A methionine on one helix of the bacterial AF1514 family protein lay at the heart of the site examined here, between an N-terminal strand and the polar and charged residues toward the helix's end. The binder was a 123-residue nanobody (VHH). All structures and binding outcomes below came from a predictive model, and none was measured.

Target sequence: MQNILVSITGTELDFDSARGMAFSLAEKGNKDTSLVAWHDGIKQKHSPCCVRCELGGRPGWEVYGENHQGRLMIIFNDRQYVFIHT

Starting nanobody: QVQLQESGGGLVQAGGSLRLSCTASGRTYDILSSGWFRQAPGKDREFVAAINIFGGITDNAGSVKGRFTISRDNAKNTVYLQMNSLKPEDTAVYYCAALVLTDEKTKRVELYWGQGTQVTVSS

Predicted complex (target, then binder):
Amino acid sequence: MQNILVSITGTELDFDSARGMAFSLAEKGNKDTSLVAWHDGIKQKHSPCCVRCELGGRPGWEVYGENHQGRLMIIFNDRQYVFIHT
Amino acid sequence: QVQLQESGGGLVQAGGSLRLSCTASGRTYDILSSGWFRQAPGKDREFVAAINIFGGITDNAGSVKGRFTISRDNAKNTVYLQMNSLKPEDTAVYYCAALVLTDEKTKRVELYWGQGTQVTVSS
């Protein structure tokens, strides 16, 4: 799974804006890209909601994404938002 | 670097239409995605729509679904936002933005901004 680090300045980044940008980046290499996991570091929420909070010292949603065909991990502003795409 | 120049903003009556343009110059081959944000008075910038280099489109369906269309002319390095059925709540400064690959070795991406163009929709 490849990491993409996105730095956003000049605005307060919200979840919906980050999700849209992540989708645009993910489509570059896969037109049929799907969002398989995400983390909202501001509201402290993630998807899937039913995974363990931590697995082997890593967030459960991150491990889930790797194990469900995650191709890209798109990281905004030091993990303020994270999206895992196929 | 990449420079972004917006045009097409202005004053329009509710129910009317505008087309915004954003022309990119400089190192345009490093652009991965281009799009539009907007900022209403007293609010943070809101994502509107984006289009990637393959023509894939993402929009903010909750607020603009069916009314705004993003398109691209690669020959002109220009992205368009066609805004139809405008409402007073669409009043904002509209910013062109581009996701630019700034370091291929480390896979770093930065968001570049235009200066913004005012769109005002009157009742």

Residues are numbered sequentially along each chain, without an antibody numbering scheme. At the start, the nanobody's framework residue Phe37 and CDR3 residue Leu99 rested on that methionine, target Met21. Further along CDR3, Lys107 and Val109 made backbone hydrogen bonds with the target strand at Leu5 and Ser7. CDR1 and CDR2 met the target between Gly20 and Lys28. Each candidate was built from the incumbent, the best design up to that point, and compared with it.

I53V ranked better than the starting design and became the incumbent. In CDR2, Ile53 had packed against target Lys28, which the shorter valine only grazed, and binder Asn52 lost its hydrogen bond to the backbone of target Ser24. These losses did not explain the gain.

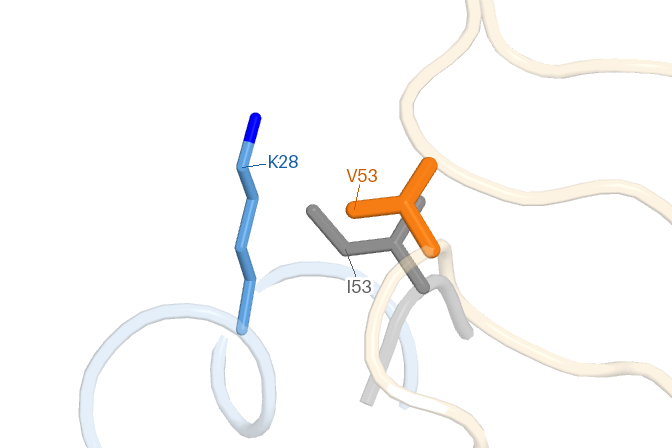
The I53V substitution beside target Lys28, with the old side chain in gray, the new one in orange and the target in blue. In every panel, a dashed line is a polar contact in that particular model; some don't hold up in repeat predictions, and the text doesn't count them.

L32R/T58S was predicted to boost binding and was carried forward. In CDR1, Arg32 lay against target Leu25 and Lys28 as leucine had, presumably through its aliphatic stem, although it brought a positive charge close to the lysine. In CDR2, Ser58 gave up the threonine's faint contacts with target Gly20, Phe23 and Ser24. Binder Phe54 gained packing on target Glu27 and binder Val109 on Leu25, while binder Phe37 left Met21. Neither substitution could be credited alone.

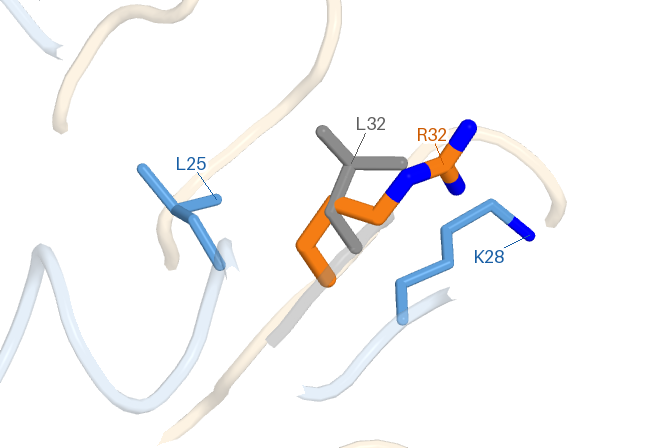
Position 32 after L32R, with target Leu25 and Lys28.

K107G ranked far worse, and the model could not place the nanobody with confidence. In CDR3, Lys107 had packed on target Gln2 and Ile4 while its backbone paired with Leu5. Glycine can make the same backbone bonds, but it has no side chain to pack and is much more flexible, which may have loosened the pairing.

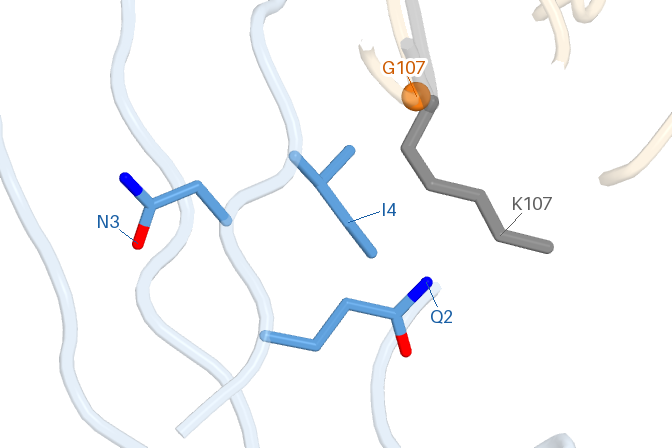
K107G next to target Gln2, Asn3 and Ile4.

With F54K, predicted affinity fell sharply. The CDR2 phenylalanine had covered target Glu27 and Lys28, whereas lysine packed only on Lys28 and hydrogen-bonded to its backbone. New contacts formed along the helix, but binder Arg108, Val109 and Trp113 lost packing on target Leu5, Leu25 and Gly10, respectively. The cost may have come from this disturbance across the interface.

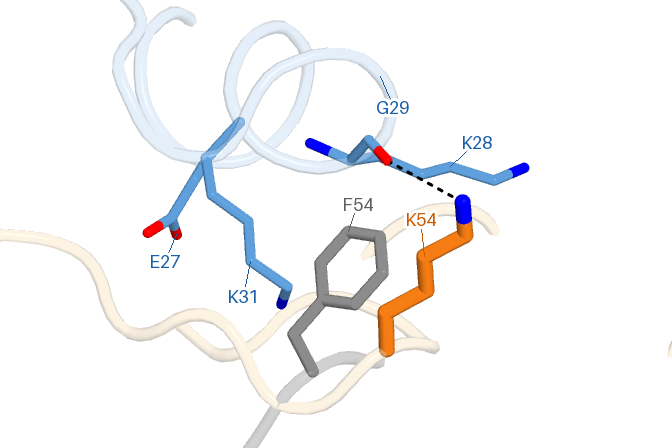
F54K among target Glu27, Lys28, Gly29 and Lys31.

The calculation strongly disfavored L99A/R108K and yielded no reliable complex. Both positions lay in CDR3, where Leu99 had packed on target Met21 and Arg108 on Leu5. Alanine would leave much of the methionine uncovered, making it a plausible cause, but its effect was not separated from that of the lysine.

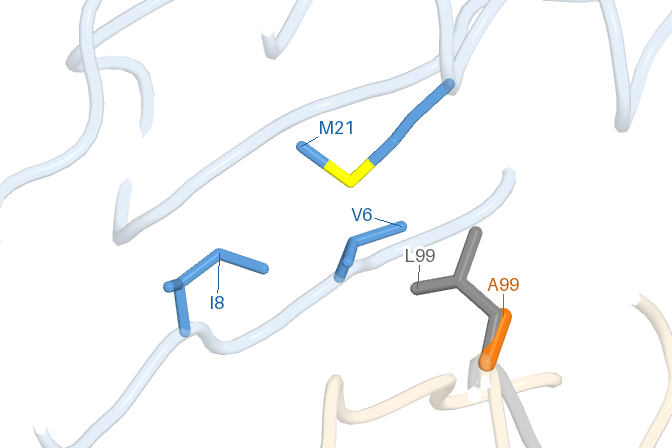
L99A facing target Val6, Ile8 and Met21.

L99P also ranked far lower, with no dependable binding mode. This single substitution showed that position 99 was sensitive in its own right. Proline lacks the reach that let leucine touch target Met21, and its ring constrains the backbone, so either lost packing or a distorted CDR3 could have been responsible.

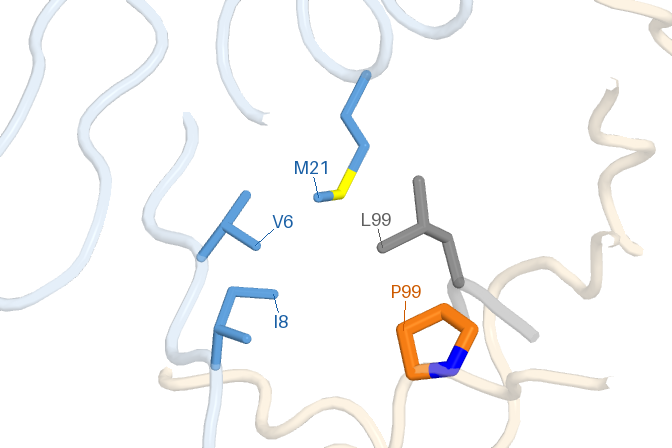
L99P with target Val6, Ile8 and Met21.

F54Y/E110Y was predicted to diminish binding greatly, and the placement of the nanobody became uncertain. The first substitution added a hydroxyl to the ring that had rested on target Glu27 and Lys28. The second put a bulky aromatic in CDR3, where Glu110 had only brushed target Ser7. The pair did not reveal which was harmful.

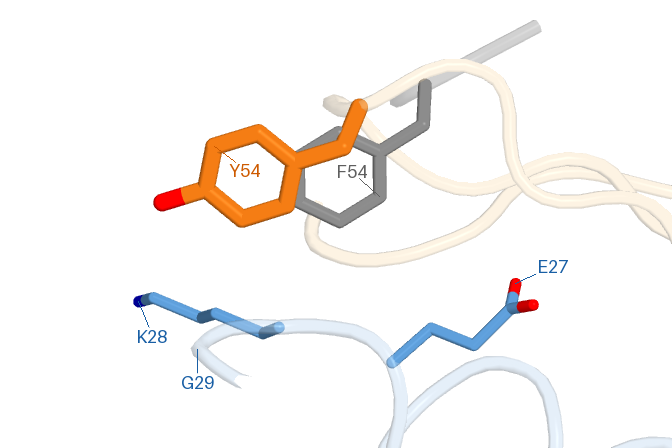
F54Y near target Glu27, Lys28 and Gly29.

F54E ranked much worse than the incumbent. Glutamate packed on target Lys28 and hydrogen-bonded to the backbone of Gly29, while its own backbone bonded to Lys31. However, binder Arg32 lost its packing on Leu25 and Lys28, and binder Asn52 lost its bond to Glu27. An acid might seem suited to two nearby lysines, but both charges had now fared poorly here, each with contacts lost elsewhere.

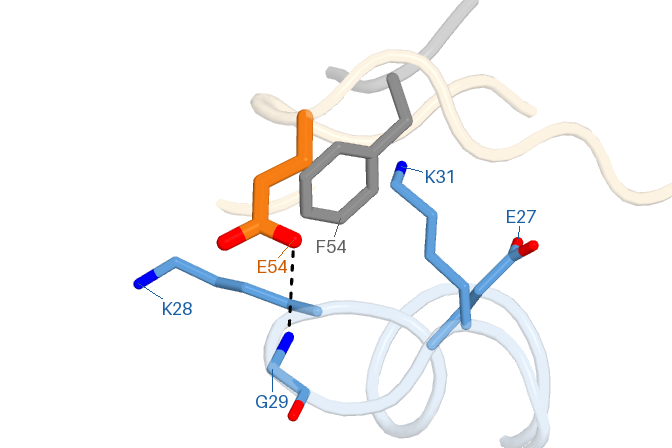
F54E alongside target Glu27, Lys28, Gly29 and Lys31.

Predicted affinity dropped steeply with E110M, for which no convincing complex was obtained. Binder Glu110 had made only marginal contact with target Ser7, so direct contacts did not account for the result. It sat between Val109 and Leu111, both paired with the target strand, and may have helped hold that stretch of CDR3 in shape.

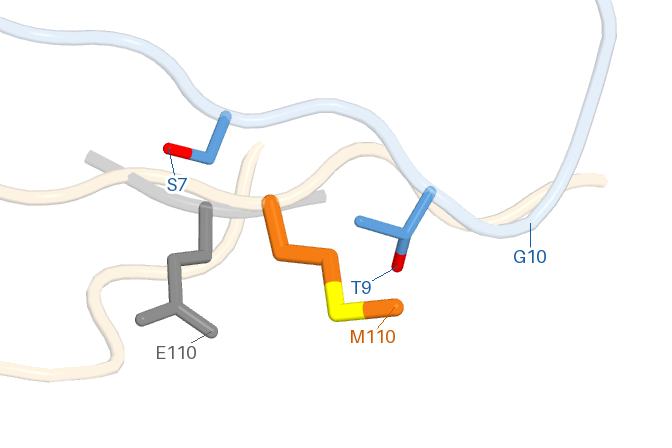
E110M opposite target Ser7, Thr9 and Gly10.

R32Y/E110Y/L111N was heavily disfavored. Tyr32 kept the packing on target Leu25 and Lys28 without the like charge, and Tyr110 packed on Ser7. In CDR3, Asn111 still touched target Ile8 and bonded to the backbone of Thr9, but it lacked the backbone pairing that Leu111 had made with Ser7. That loss, or a polar amide against isoleucine, may have outweighed the gains, although no substitution was isolated.

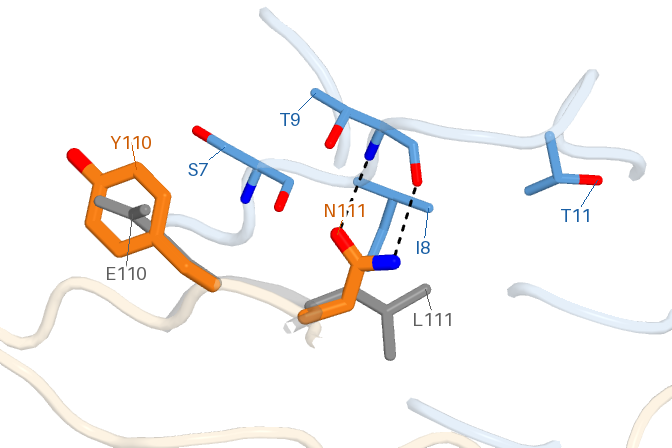
L111N and E110Y along target Ser7, Ile8, Thr9 and Thr11.

F54W/E110D ranked far below the incumbent. Tryptophan retained packing on target Lys28 but not on Glu27, and Asp110 grazed Ser7 much as glutamate had. Binder Ser33 gained a hydrogen bond to target Ser24. These modest changes did not explain so large a fall, and keeping an aromatic ring and a negative charge was evidently not enough.

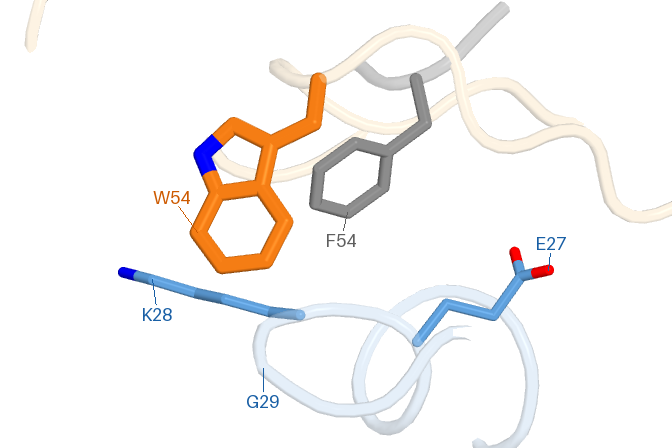
F54W beside target Glu27, Lys28 and Gly29.

For R32T/L99R, the calculation predicted far weaker binding and gave no trustworthy arrangement of the two proteins. Threonine shortened the side chain that had reached target Leu25 and Lys28, while arginine put a charge where Leu99 had met Met21. A charge would be costly on that hydrophobic surface, an inference consistent with the poor showing of every candidate that removed this leucine.

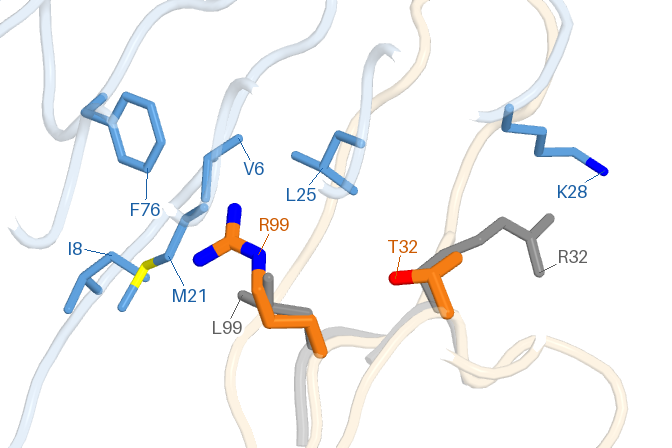
L99R and R32T laid onto the earlier design's pose, with target Val6, Ile8, Met21, Leu25, Lys28 and Phe76.

L111Y ranked far worse and left the binding mode unresolved. Binder Leu111 had combined backbone pairing to target Ser7 with side-chain packing on Ile8. Tyrosine is larger, more rigid and polar at its tip, and it probably could not fit this space while maintaining the pairing.

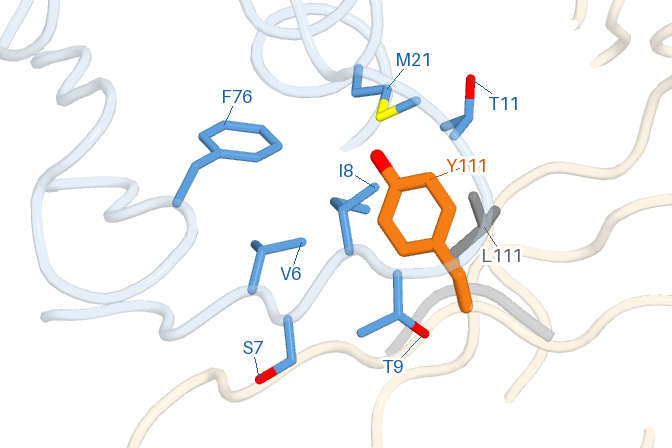
L111Y laid onto the earlier design's pose, near target Ser7, Ile8, Met21 and Phe76.

R108P/L111T was predicted to diminish binding severely, again without a credible complex. Proline replaced the arginine that had packed on target Leu5, introducing a residue poorly suited to a regular strand. Threonine offered target Ile8 a smaller, more polar partner than leucine. Either could have disrupted the paired segment of CDR3.

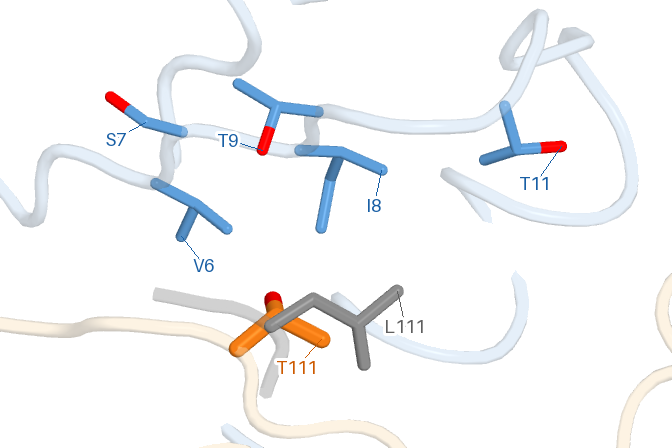
L111T against target Val6, Ser7, Ile8, Thr9 and Thr11.

G55S/T106L ranked lower. Position 55 in CDR2 had no stable target contact before or after, and position 106 in CDR3 only skimmed target Leu5 in both forms. Although binder Phe37 regained Met21, binder Arg32 lost packing on Lys28, and binder Asn52 and Phe54 lost their interactions with Glu27. Replacing a flexible glycine may have reshaped CDR2, though Leu106 could also have contributed.

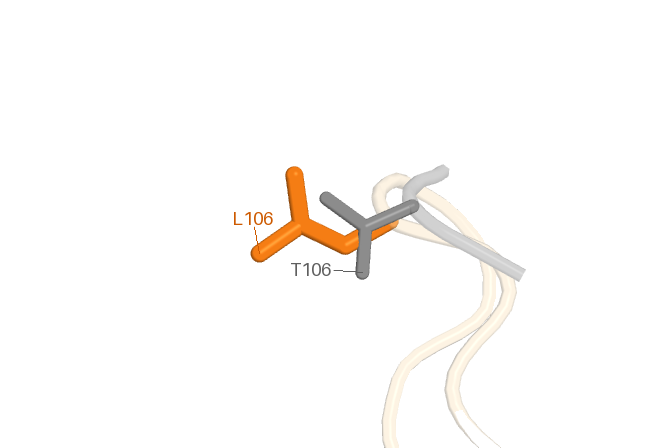
T106L, with no target residue close enough to be drawn.

Predicted affinity fell a long way with K107R/R108Y/L111W, and the model settled on no firm placement. The triple substitution changed the binder residues that had packed on target Gln2 and Ile4, on Leu5, and on Ile8. Given the result for tyrosine alone at 111, the still larger tryptophan was a likely cause, so little could be concluded about Arg107 or Tyr108.

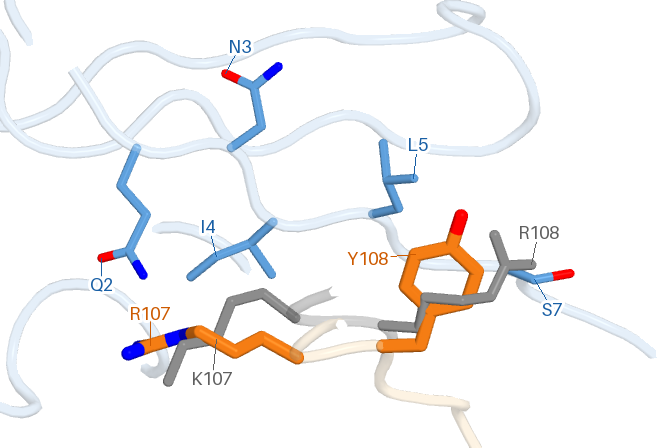
K107R and R108Y along target Gln2, Asn3, Ile4, Leu5 and Ser7.

N52G/K107Q/R108F was favored by the calculation and became the incumbent. Gln107 preserved the packing on target Gln2 and Ile4 and the backbone pairing with Leu5, suggesting that this position could do without its charge. Phe108 packed on both Leu5 and Ser7, offering the strand a broad nonpolar face. In CDR2, Gly52 gave up the asparagine's packing on target Ser24 and hydrogen bond to Glu27. The backbone of binder Val53 now bonded to Glu27, and binder Ser33 bonded to Ser24, as though removing the side chain had let the loops settle against the helix. Binder Phe47 gained packing on target Ser17, while Val109 lost Leu25. The gain belonged to the three substitutions together.

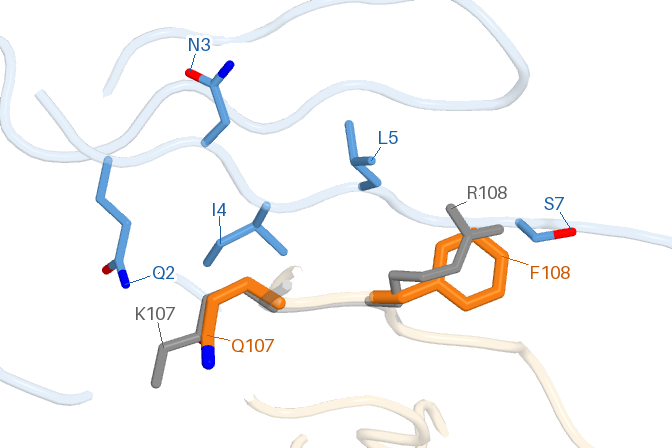
K107Q and R108F along target Gln2, Asn3, Ile4, Leu5 and Ser7.

F54S/I57S ranked higher still and was retained. In the incumbent, Phe54 had packed on target Glu27, Lys28 and Lys31 and made a backbone hydrogen bond to Glu27. Serine kept only that bond. Also in CDR2, Ser57 stayed in slight contact with target Phe23, as isoleucine had. Binder Phe47 gained packing on Gly20, and Gln107 lost Ile4. With its backbone engaged, CDR2 may no longer have needed a ring at 54. However, the earlier replacements there were all larger and were made with Asn52 present, so size, context and the contribution of Ser57 could not be disentangled.

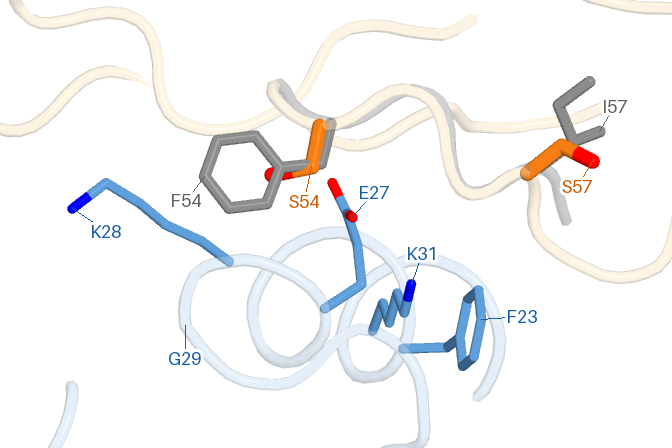
F54S and I57S with target Phe23, Glu27, Lys28, Gly29 and Lys31.

Y29D/T102V left predicted binding essentially unchanged, and the incumbent was kept. Neither position 29 in CDR1 nor position 102 in CDR3 held a lasting contact with the target before or after substitution, which probably explained the indifference.

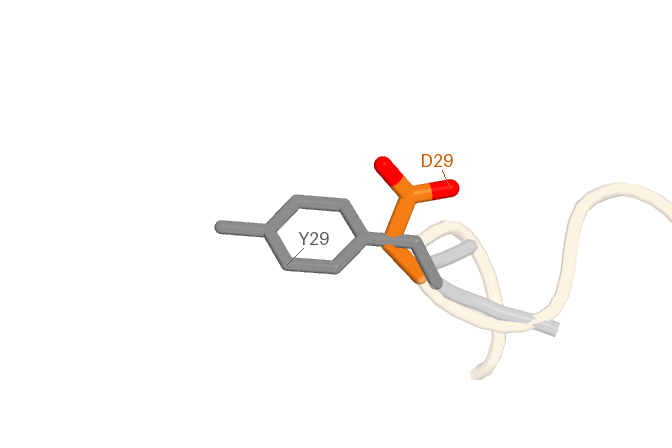
Y29D, with no target residue near enough to be shown.

The best design overall carried L32R/N52G/I53V/F54S/I57S/T58S/K107Q/R108F. It ranked far better than the starting nanobody, and its interface was predicted with confidence.

Final nanobody: QVQLQESGGGLVQAGGSLRLSCTASGRTYDIRSSGWFRQAPGKDREFVAAIGVSGGSSDNAGSVKGRFTISRDNAKNTVYLQMNSLKPEDTAVYYCAALVLTDEKTQFVELYWGQGTQVTVSS

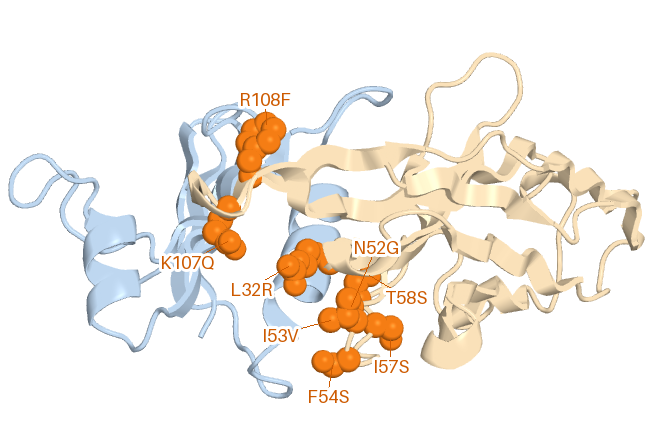
The final complex, with the target in pale blue, the binder in pale orange and side chains that differ from the start as orange spheres.

Taken together, the predictions favored a binder that paired with the target's N-terminal strand and covered the adjacent helix. The backbones of binder residues 107, 109 and 111 bonded to target Leu5 and Ser7, with Val109 packed on Val6, Leu111 on Ile8, and framework Trp113 against the loop from Thr9 to Thr11. Leucine was preferred at 111 and at 99, where it covered target Met21 and Leu25, and glutamate was best left at 110 despite its slight contact. Glutamine at 107 and phenylalanine at 108 suited the strand as part of a combined change.

Along the helix, the favored design kept framework Phe37 on target Met21 and Phe47 on Ser17 and Gly20, with binder Ser33 bonded to Ser24. It carried small CDR2 side chains and engaged target Glu27 through the backbone of residues 53 and 54. Like charges were tolerated between binder Arg32 and target Lys28, and between binder Asp44 and target Glu12. The predictions argued against glycine at 107, proline at 99, methionine at 110, a bulky aromatic at 111 and, at least with Asn52 present, a long charged side chain at 54.